Side-chain changes in a minibinder against Hsp31

The target is the bacterial molecular chaperone Hsp31 and glyoxalase 3.

Target sequence: MAQRILFVLTSHDRKGPPNAKGAAPGGFYLSEVAHPHCVLADAGYSIDFVSPKGGKTHVDGLDLDDPVNAAFWNDAVLRGATETTLAPSQVDPDVYAAIFYAGGHATMWDFPDNAELAAIASRIYQRGGVVAAVCHGPAGLVNLRLSDGIHLVAGKDVSAFTNDEERAVGLYDTVPFLLADALRERGARHVPGPNFQAQVVVSERLVTGQNPASAKGVAEAMLPLLATTSEKRA

Starting binder, the first reference: GAALSDEETERLMRRLQEALLAYKRNMGPNLGDDDIRVYLDDDGRVVIRYEPDNLVVVYTQAQLPAYVARYERKNREDDERRRR

Predicted complex (target, then binder):
Amino acid sequence: MAQRILFVLTSHDRKGPPNAKGAAPGGFYLSEVAHPHCVLADAGYSIDFVSPKGGKTHVDGLDLDDPVNAAFWNDAVLRGATETTLAPSQVDPDVYAAIFYAGGHATMWDFPDNAELAAIASRIYQRGGVVAAVCHGPAGLVNLRLSDGIHLVAGKDVSAFTNDEERAVGLYDTVPFLLADALRERGARHVPGPNFQAQVVVSERLVTGQNPASAKGVAEAMLPLLATTSEKRA
Amino acid sequence: GAALSDEETERLMRRLQEALLAYKRNMGPNLGDDDIRVYLDDDGRVVIRYEPDNLVVVYTQAQLPAYVARYERKNREDDERRRR
């Protein structure tokens, strides 16, 4: 049976509140989609894309000197799929072995409070699936509750874009909240690594990576868990 | 499950290192034993350092047996495909 993975991309287009004048452009960070897609598609998984609003998204980190980014972005079918994303109401969570939240600073404005995406991820996890996120993608985990009302991240080791990384990129005062702090407030144990170095943390079926350099590693760490998930679903 | 003994943990970490080296060699590069290091941090977490990739992956000790089994199974499946 073909197995499917759901990628979540931000619908938000800037590094600031909706309609903020002068805010820098934002969107999903390309390498955090392209590299995980390459790993997971090569392993035989089919990948669908969803965004908070559905339809059109916006790309950030458009670095085509990276050959994996270039292969993804120059593929009309893959690029088109990121531009015609599912809306949350169109997603059947029962067909997915995993959900992966791609980052980009823009996620900080439309991931935390999307109750439909949180319910989808909760259903996937509670059926034995994998929840994964990288960089700012863990913004989607901040208000993710399981059916017993407990935060998914409570009591788990997690990784996310660090407060020091926010300072280093000059967006510490721009983001609506500090992501690592918000995760700790929900009971997570934040496991930081050095700035901009690849670090992945695995806690049960939750896989989180710190920054764009971690995106490939997140997908690789998902693979052992996905095989276990497939066995349980069968 | 029950907590692993120190001896069981060390044995599983050696098996994990061996399984990861085998897995990565199937992907191309010749890796030496020092290219993938597996150890415990001060908080008792299992740390995997992939030196060529400059990547750190952190697990709990509780997940160590499952991860060893997964990579060993994946390696057996890949070996079977190459023989076909």

All structures and binding outcomes here are computed predictions, not measurements.

Following Arg45Asn, the binder is predicted to hold the target far less tightly. In the reference, Arg45 on the binder's second strand forms a salt bridge with target Asp157 and lies against target Val191. Asparagine gives up both for a hydrogen bond to target Arg189. The long, charged side chain seems worth keeping, even with that positive target residue nearby.

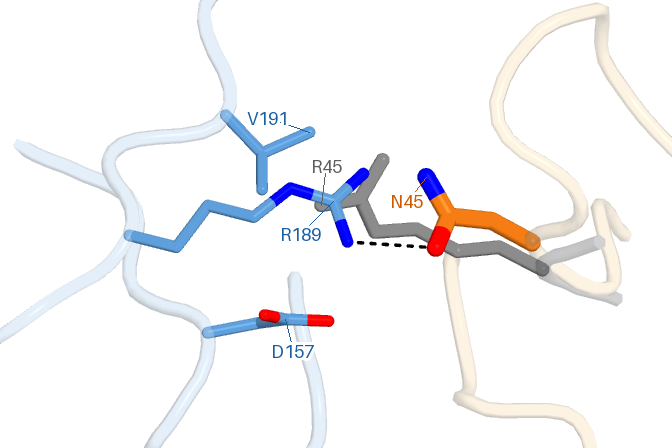
Binder Arg45Asn beside target Asp157, Arg189 and Val191, with the old side chain gray, the new one orange and target residues blue. These views use one predicted model apiece and draw its polar contacts as dashes; the text goes by what most predictions agree on, which may be fewer bonds.

I'd call Val56Gln neutral for predicted binding. Position 56, on the binder's third strand, forms backbone hydrogen bonds with target Ala198 and Val200. Glutamine keeps these and adds a hydrogen bond to target Gln199, while binder Val58 loses contact with target Val201. Gain and loss may cancel, and the reference stands.

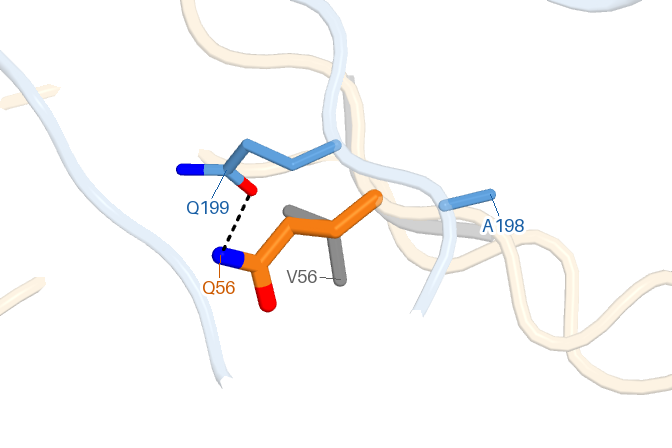
Binder Val56Gln with target Ala198 and Gln199.

Introducing Val56Phe sharply lowers the binder's predicted affinity. The variant cannot be placed reliably on the target, so its contacts are unknown. A bulky ring may be hard to fit where the two backbones pair. Valine stays.

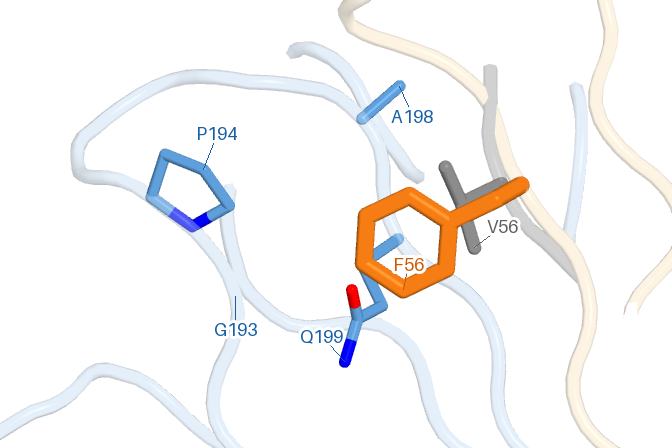
Binder Val56Phe, laid onto the reference pose, near target Pro194, Ala198 and Gln199.

There is reason to expect that Leu55Ile makes binding much weaker. Leucine, on the third strand, rests against target Ala198 and Gly217, whereas isoleucine retains only Ala198. Branching closer to the backbone probably fits this site poorly, and the change is dropped.

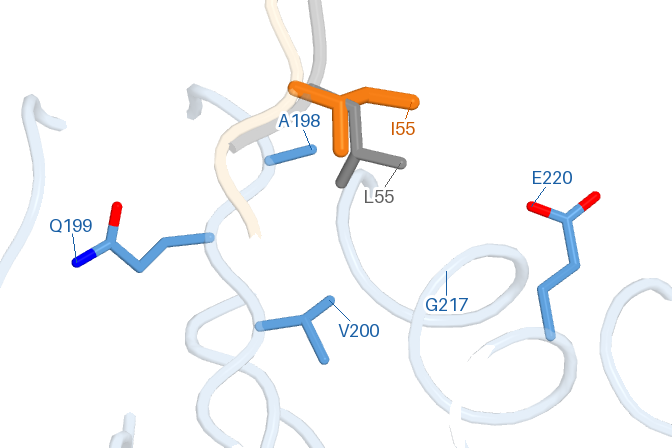
Binder Leu55Ile among target Ala198, Val200 and Gly217.

With Asn54Leu, the binder is expected to bind far less tightly. Either side chain, early in the third strand, only grazes target Gln197 and Ala198. Binder Val58 loses its contact with target Val201, but that also happens in the neutral Val56Gln variant, so the contacts do not explain the drop. Asn54 is kept.

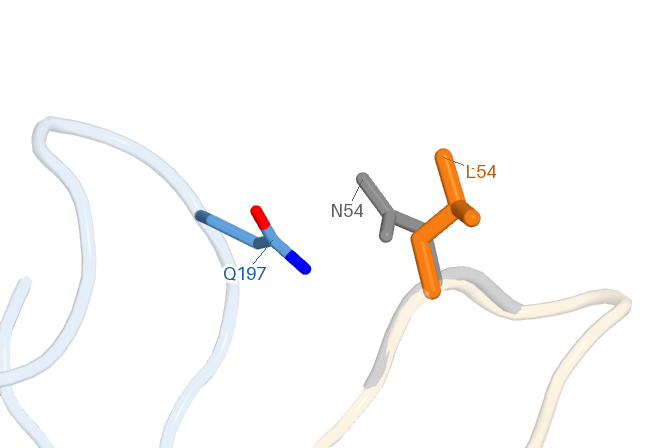
Binder Asn54Leu next to target Gln197.

I'd call Val56Asn a winner for predicted binding, and it becomes the reference. The backbone bonds to target Ala198 and Val200 persist, and the differences appear in neighboring residues. Binder Leu55 now touches target Val200, and binder Asp53 gains a salt bridge with target Lys216, though it also approaches the like-charged target Glu220. Asparagine may let this stretch of strand settle more favorably.

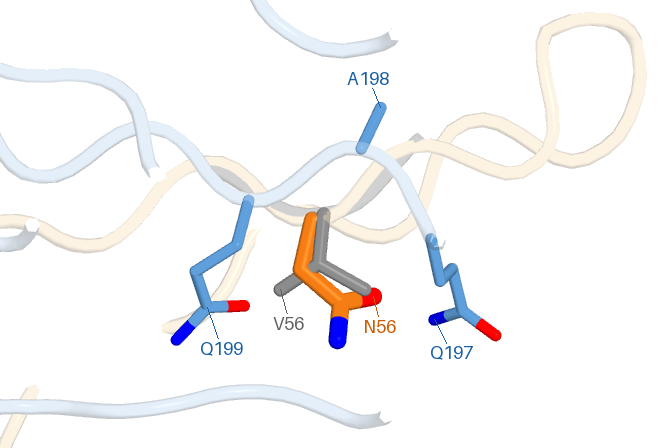
Binder Val56Asn with target Gln197, Ala198 and Gln199.

Introducing Val57Lys leaves predicted affinity about where it is. This third-strand position trades nonpolar contact with target Val200 for a salt bridge with target Glu220. Meanwhile binder Lys24 loses its own bridge to that glutamate, and binder Tyr71 leaves target Pro224. One lysine appears simply to replace the other, and Val57 stays.

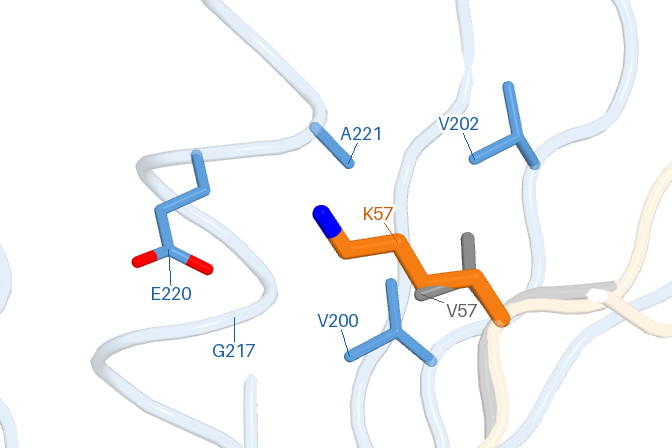
Binder Val57Lys near target Val200 and Glu220.

Together, Asn54Phe, Asn56Trp and Val58Ile can be expected to make binding much weaker. All three lie on the strand that pairs with the target, and no dependable model of the complex emerges. Tryptophan at 56 recalls the earlier phenylalanine, but the loss cannot be assigned to any single change. None is carried forward.

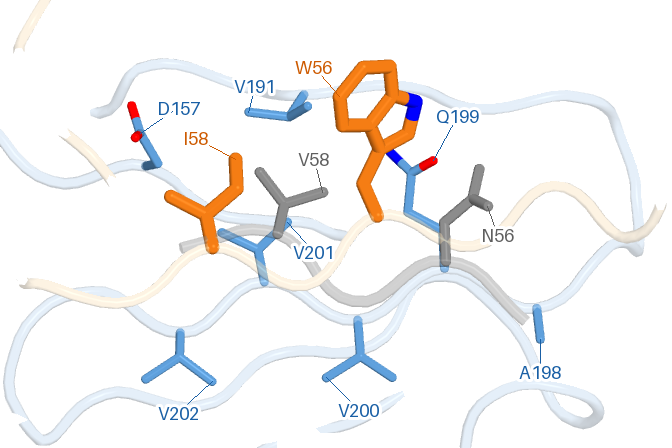
Binder Val58Ile and Asn56Trp with target Val191, Ala198, Gln199 and Val201.

Following Asn56Leu, the binder is predicted to bind far less tightly. Leucine preserves the backbone bonds and leans on target Gln199, but binder Leu55 loses target Val200. Considering all the variants at 56, larger nonpolar side chains seem unsuitable, while valine and glutamine are tolerated. Asparagine remains.

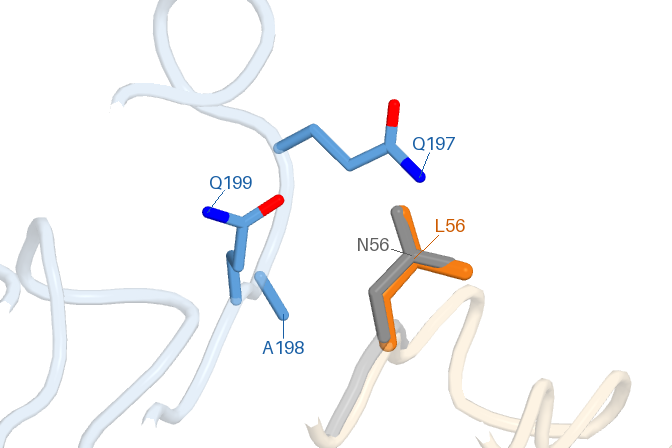
Binder Asn56Leu beside target Gln197, Ala198 and Gln199.

I'd rate Tyr67Phe neutral for modelled binding. In the reference, this tyrosine on the binder's second helix only brushes target Val202, Pro224 and Leu225. Phenylalanine sits more firmly against the last two without an overall benefit, which suggests the hydroxyl matters little in this setting. The reference keeps tyrosine.

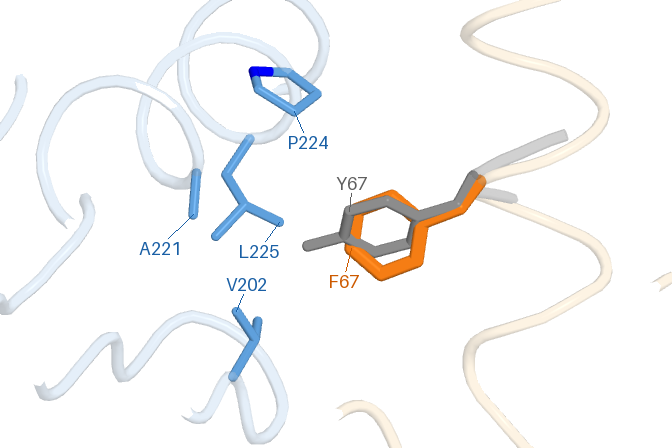
Binder Tyr67Phe facing target Val202, Pro224 and Leu225.

Introducing Val58Ala lowers predicted affinity. Alanine keeps the third strand's backbone bonds to target Val200 and Val202, but no longer reaches target Val201. A lone methyl group probably covers too little of the target strand, and valine is retained.

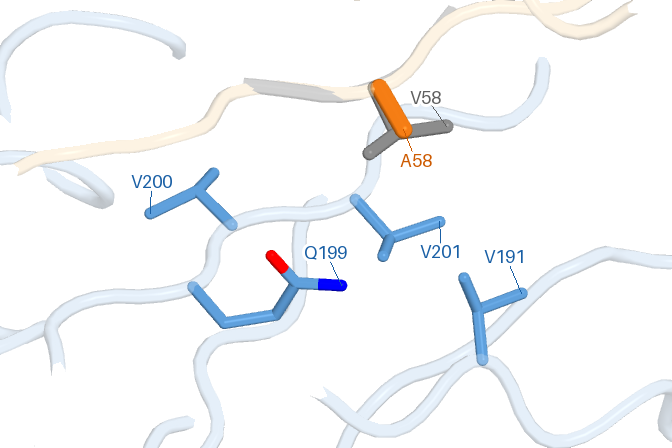
Binder Val58Ala with target Val200 and Val201.

There is reason to expect that Lys24His weakens binding. Lysine reaches from the binder's first helix to form a salt bridge with target Glu220, while histidine, shorter and mostly uncharged, finds no lasting partner. The bridge from binder Asp53 to target Lys216 also goes. A new hydrogen bond from binder Asn56 to target Gln199 apparently cannot compensate, so Lys24 stays.

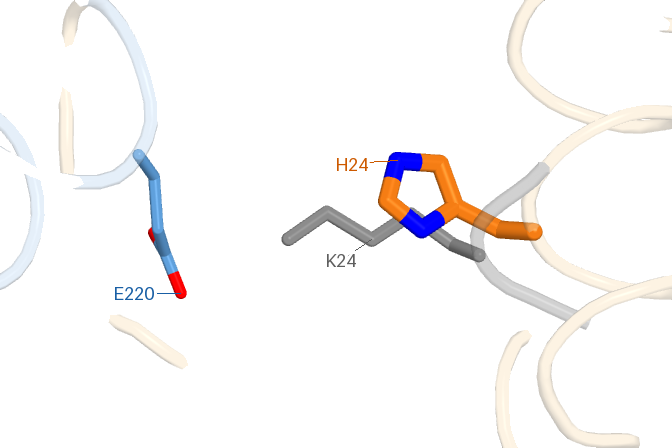
Binder Lys24His opposite target Glu220.

Following Arg70Tyr, the binder is predicted to bind more tightly. Arginine, on the second helix, touches target Pro224 and hydrogen bonds to target Thr228. Tyrosine gives up that bond but spreads across target Leu223, Pro224 and Ala227. An aromatic ring plausibly suits this nonpolar helical patch better than a charged group does. This variant becomes the reference.

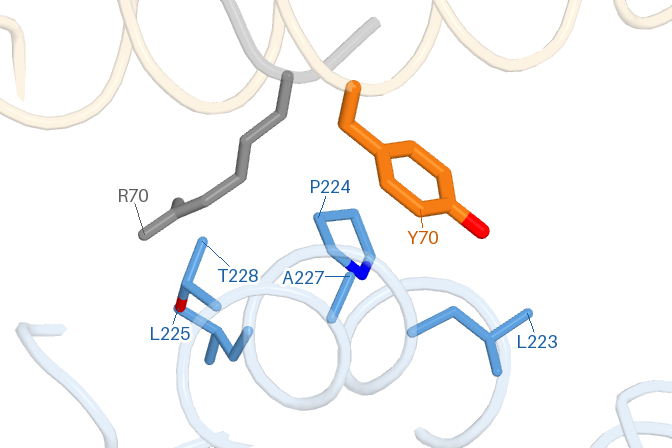
Binder Arg70Tyr against target Leu223, Pro224, Ala227 and Thr228.

I'd call Thr60Arg neutral for predicted binding. Threonine, in the loop after the third strand, hardly meets the target. Arginine adds a salt bridge with target Asp157 and a hydrogen bond to the backbone of target Gly155. However, it also nears the positive target Arg189, and binder Val58 loses target Val201, which may offset those gains. The reference is unchanged.

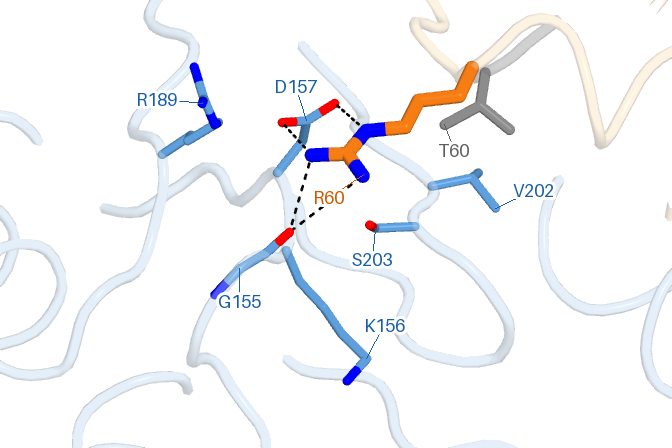
Binder Thr60Arg near target Gly155, Asp157 and Arg189.

Introducing Leu55Met roughly preserves computed affinity. Methionine keeps the contact with target Ala198 and exchanges target Val200 for Gly217. The flexible chain seems to make an even trade, and leucine stays.

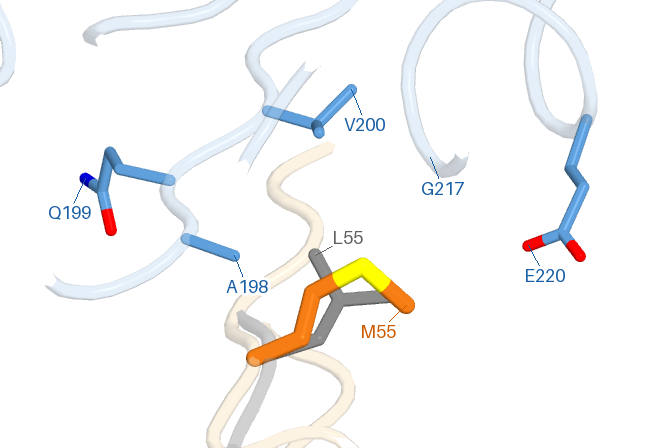
Binder Leu55Met among target Ala198, Val200 and Gly217.

Val58Tyr can be expected to make binding neither stronger nor weaker. Tyrosine keeps the backbone bonds and the contact with target Val201, and extends to target Val191 and Gln199. Binder Arg45 loses its own contact with Val191, so the ring may partly be taking over surface that is already covered. Valine remains.

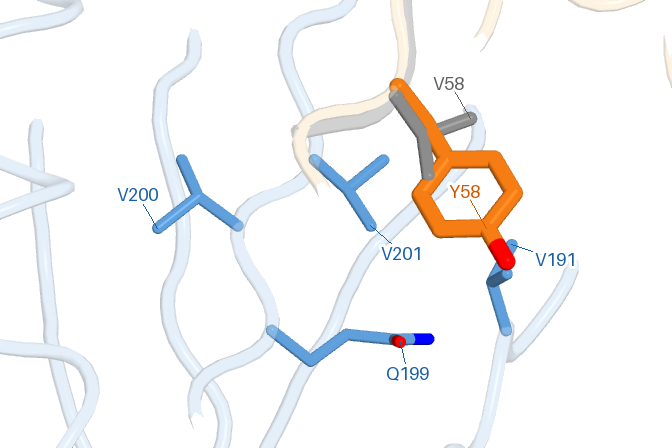
Binder Val58Tyr with target Val191, Gln199 and Val201.

Following Asn30Asp, Tyr59Met and Thr60Arg together, the binder is predicted to bind more tightly, and all three enter the reference. Binder loop position 30 has no persistent target contact before or after. Met59, on the third strand, rests on target Val202 as tyrosine does. Arg60 again engages target Gly155 and Asp157 close to Arg189, and binder Val58 again loses target Val201. Since Thr60Arg alone is neutral, the gain presumably needs at least one of the other changes, but the contacts do not show which.

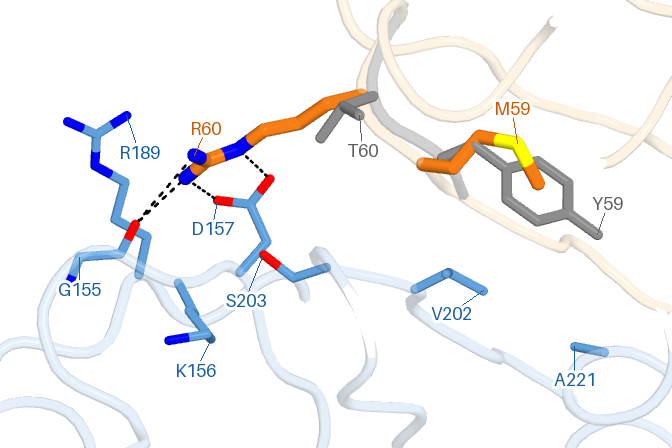
Binder Thr60Arg and Tyr59Met beside target Gly155, Asp157, Arg189 and Val202.

I'd judge Leu55Ser neutral for predicted binding, and it is not adopted. Serine touches target Ala198 but not Val200. Binder Asn54 loses target Gln197, and binder Asp53 loses both its bridge to target Lys216 and its unfavorable closeness to target Glu220. Binder Asn56 gains a hydrogen bond to target Gln199. These shifts may balance. Tolerance of serine suggests that isoleucine's earlier cost reflects shape more than lost nonpolar contact, although the two are compared with different references.

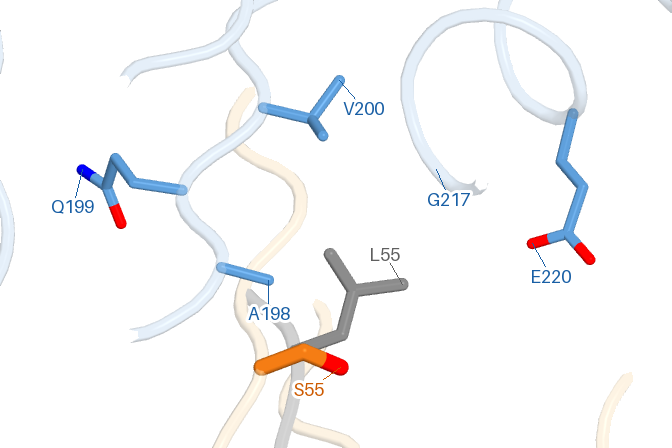
Binder Leu55Ser near target Ala198, Gln199, Val200 and Glu220.

The best design overall carries Asn30Asp, Val56Asn, Tyr59Met, Thr60Arg and Arg70Tyr. It is predicted to bind far better than the start, and its interface is modelled with confidence.

Final sequence: GAALSDEETERLMRRLQEALLAYKRNMGPDLGDDDIRVYLDDDGRVVIRYEPDNLNVVMRQAQLPAYVAYYERKNREDDERRRR

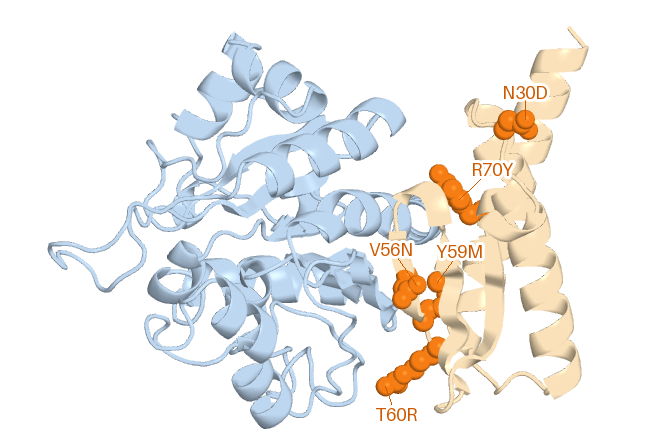
The whole final complex, with the target pale blue, the binder pale orange and side chains that differ from the start as orange spheres.

The predictions favor a binder whose third strand pairs, through the backbone at positions 56 and 58, with target Ala198, Val200 and Val202. Asparagine is the preferred residue among those tried at binder positions 54 and 56. Position 58 does better with valine or tyrosine than with alanine, and 55 accepts leucine, methionine or serine. The changes to avoid along this strand are leucine at 54, isoleucine at 55 and large nonpolar side chains at 56.

Around the strand, the predictions favor long positive side chains at binder positions 24 and 45, facing target Glu220 and Asp157, and disfavor the shorter replacements tried there. They also favor tyrosine at binder position 70 on the nonpolar patch around target Pro224, with either tyrosine or phenylalanine alongside at binder position 67. Extra contacts bring little predicted benefit when they take a partner from another binder residue, so each is best judged together with what its neighbors lose.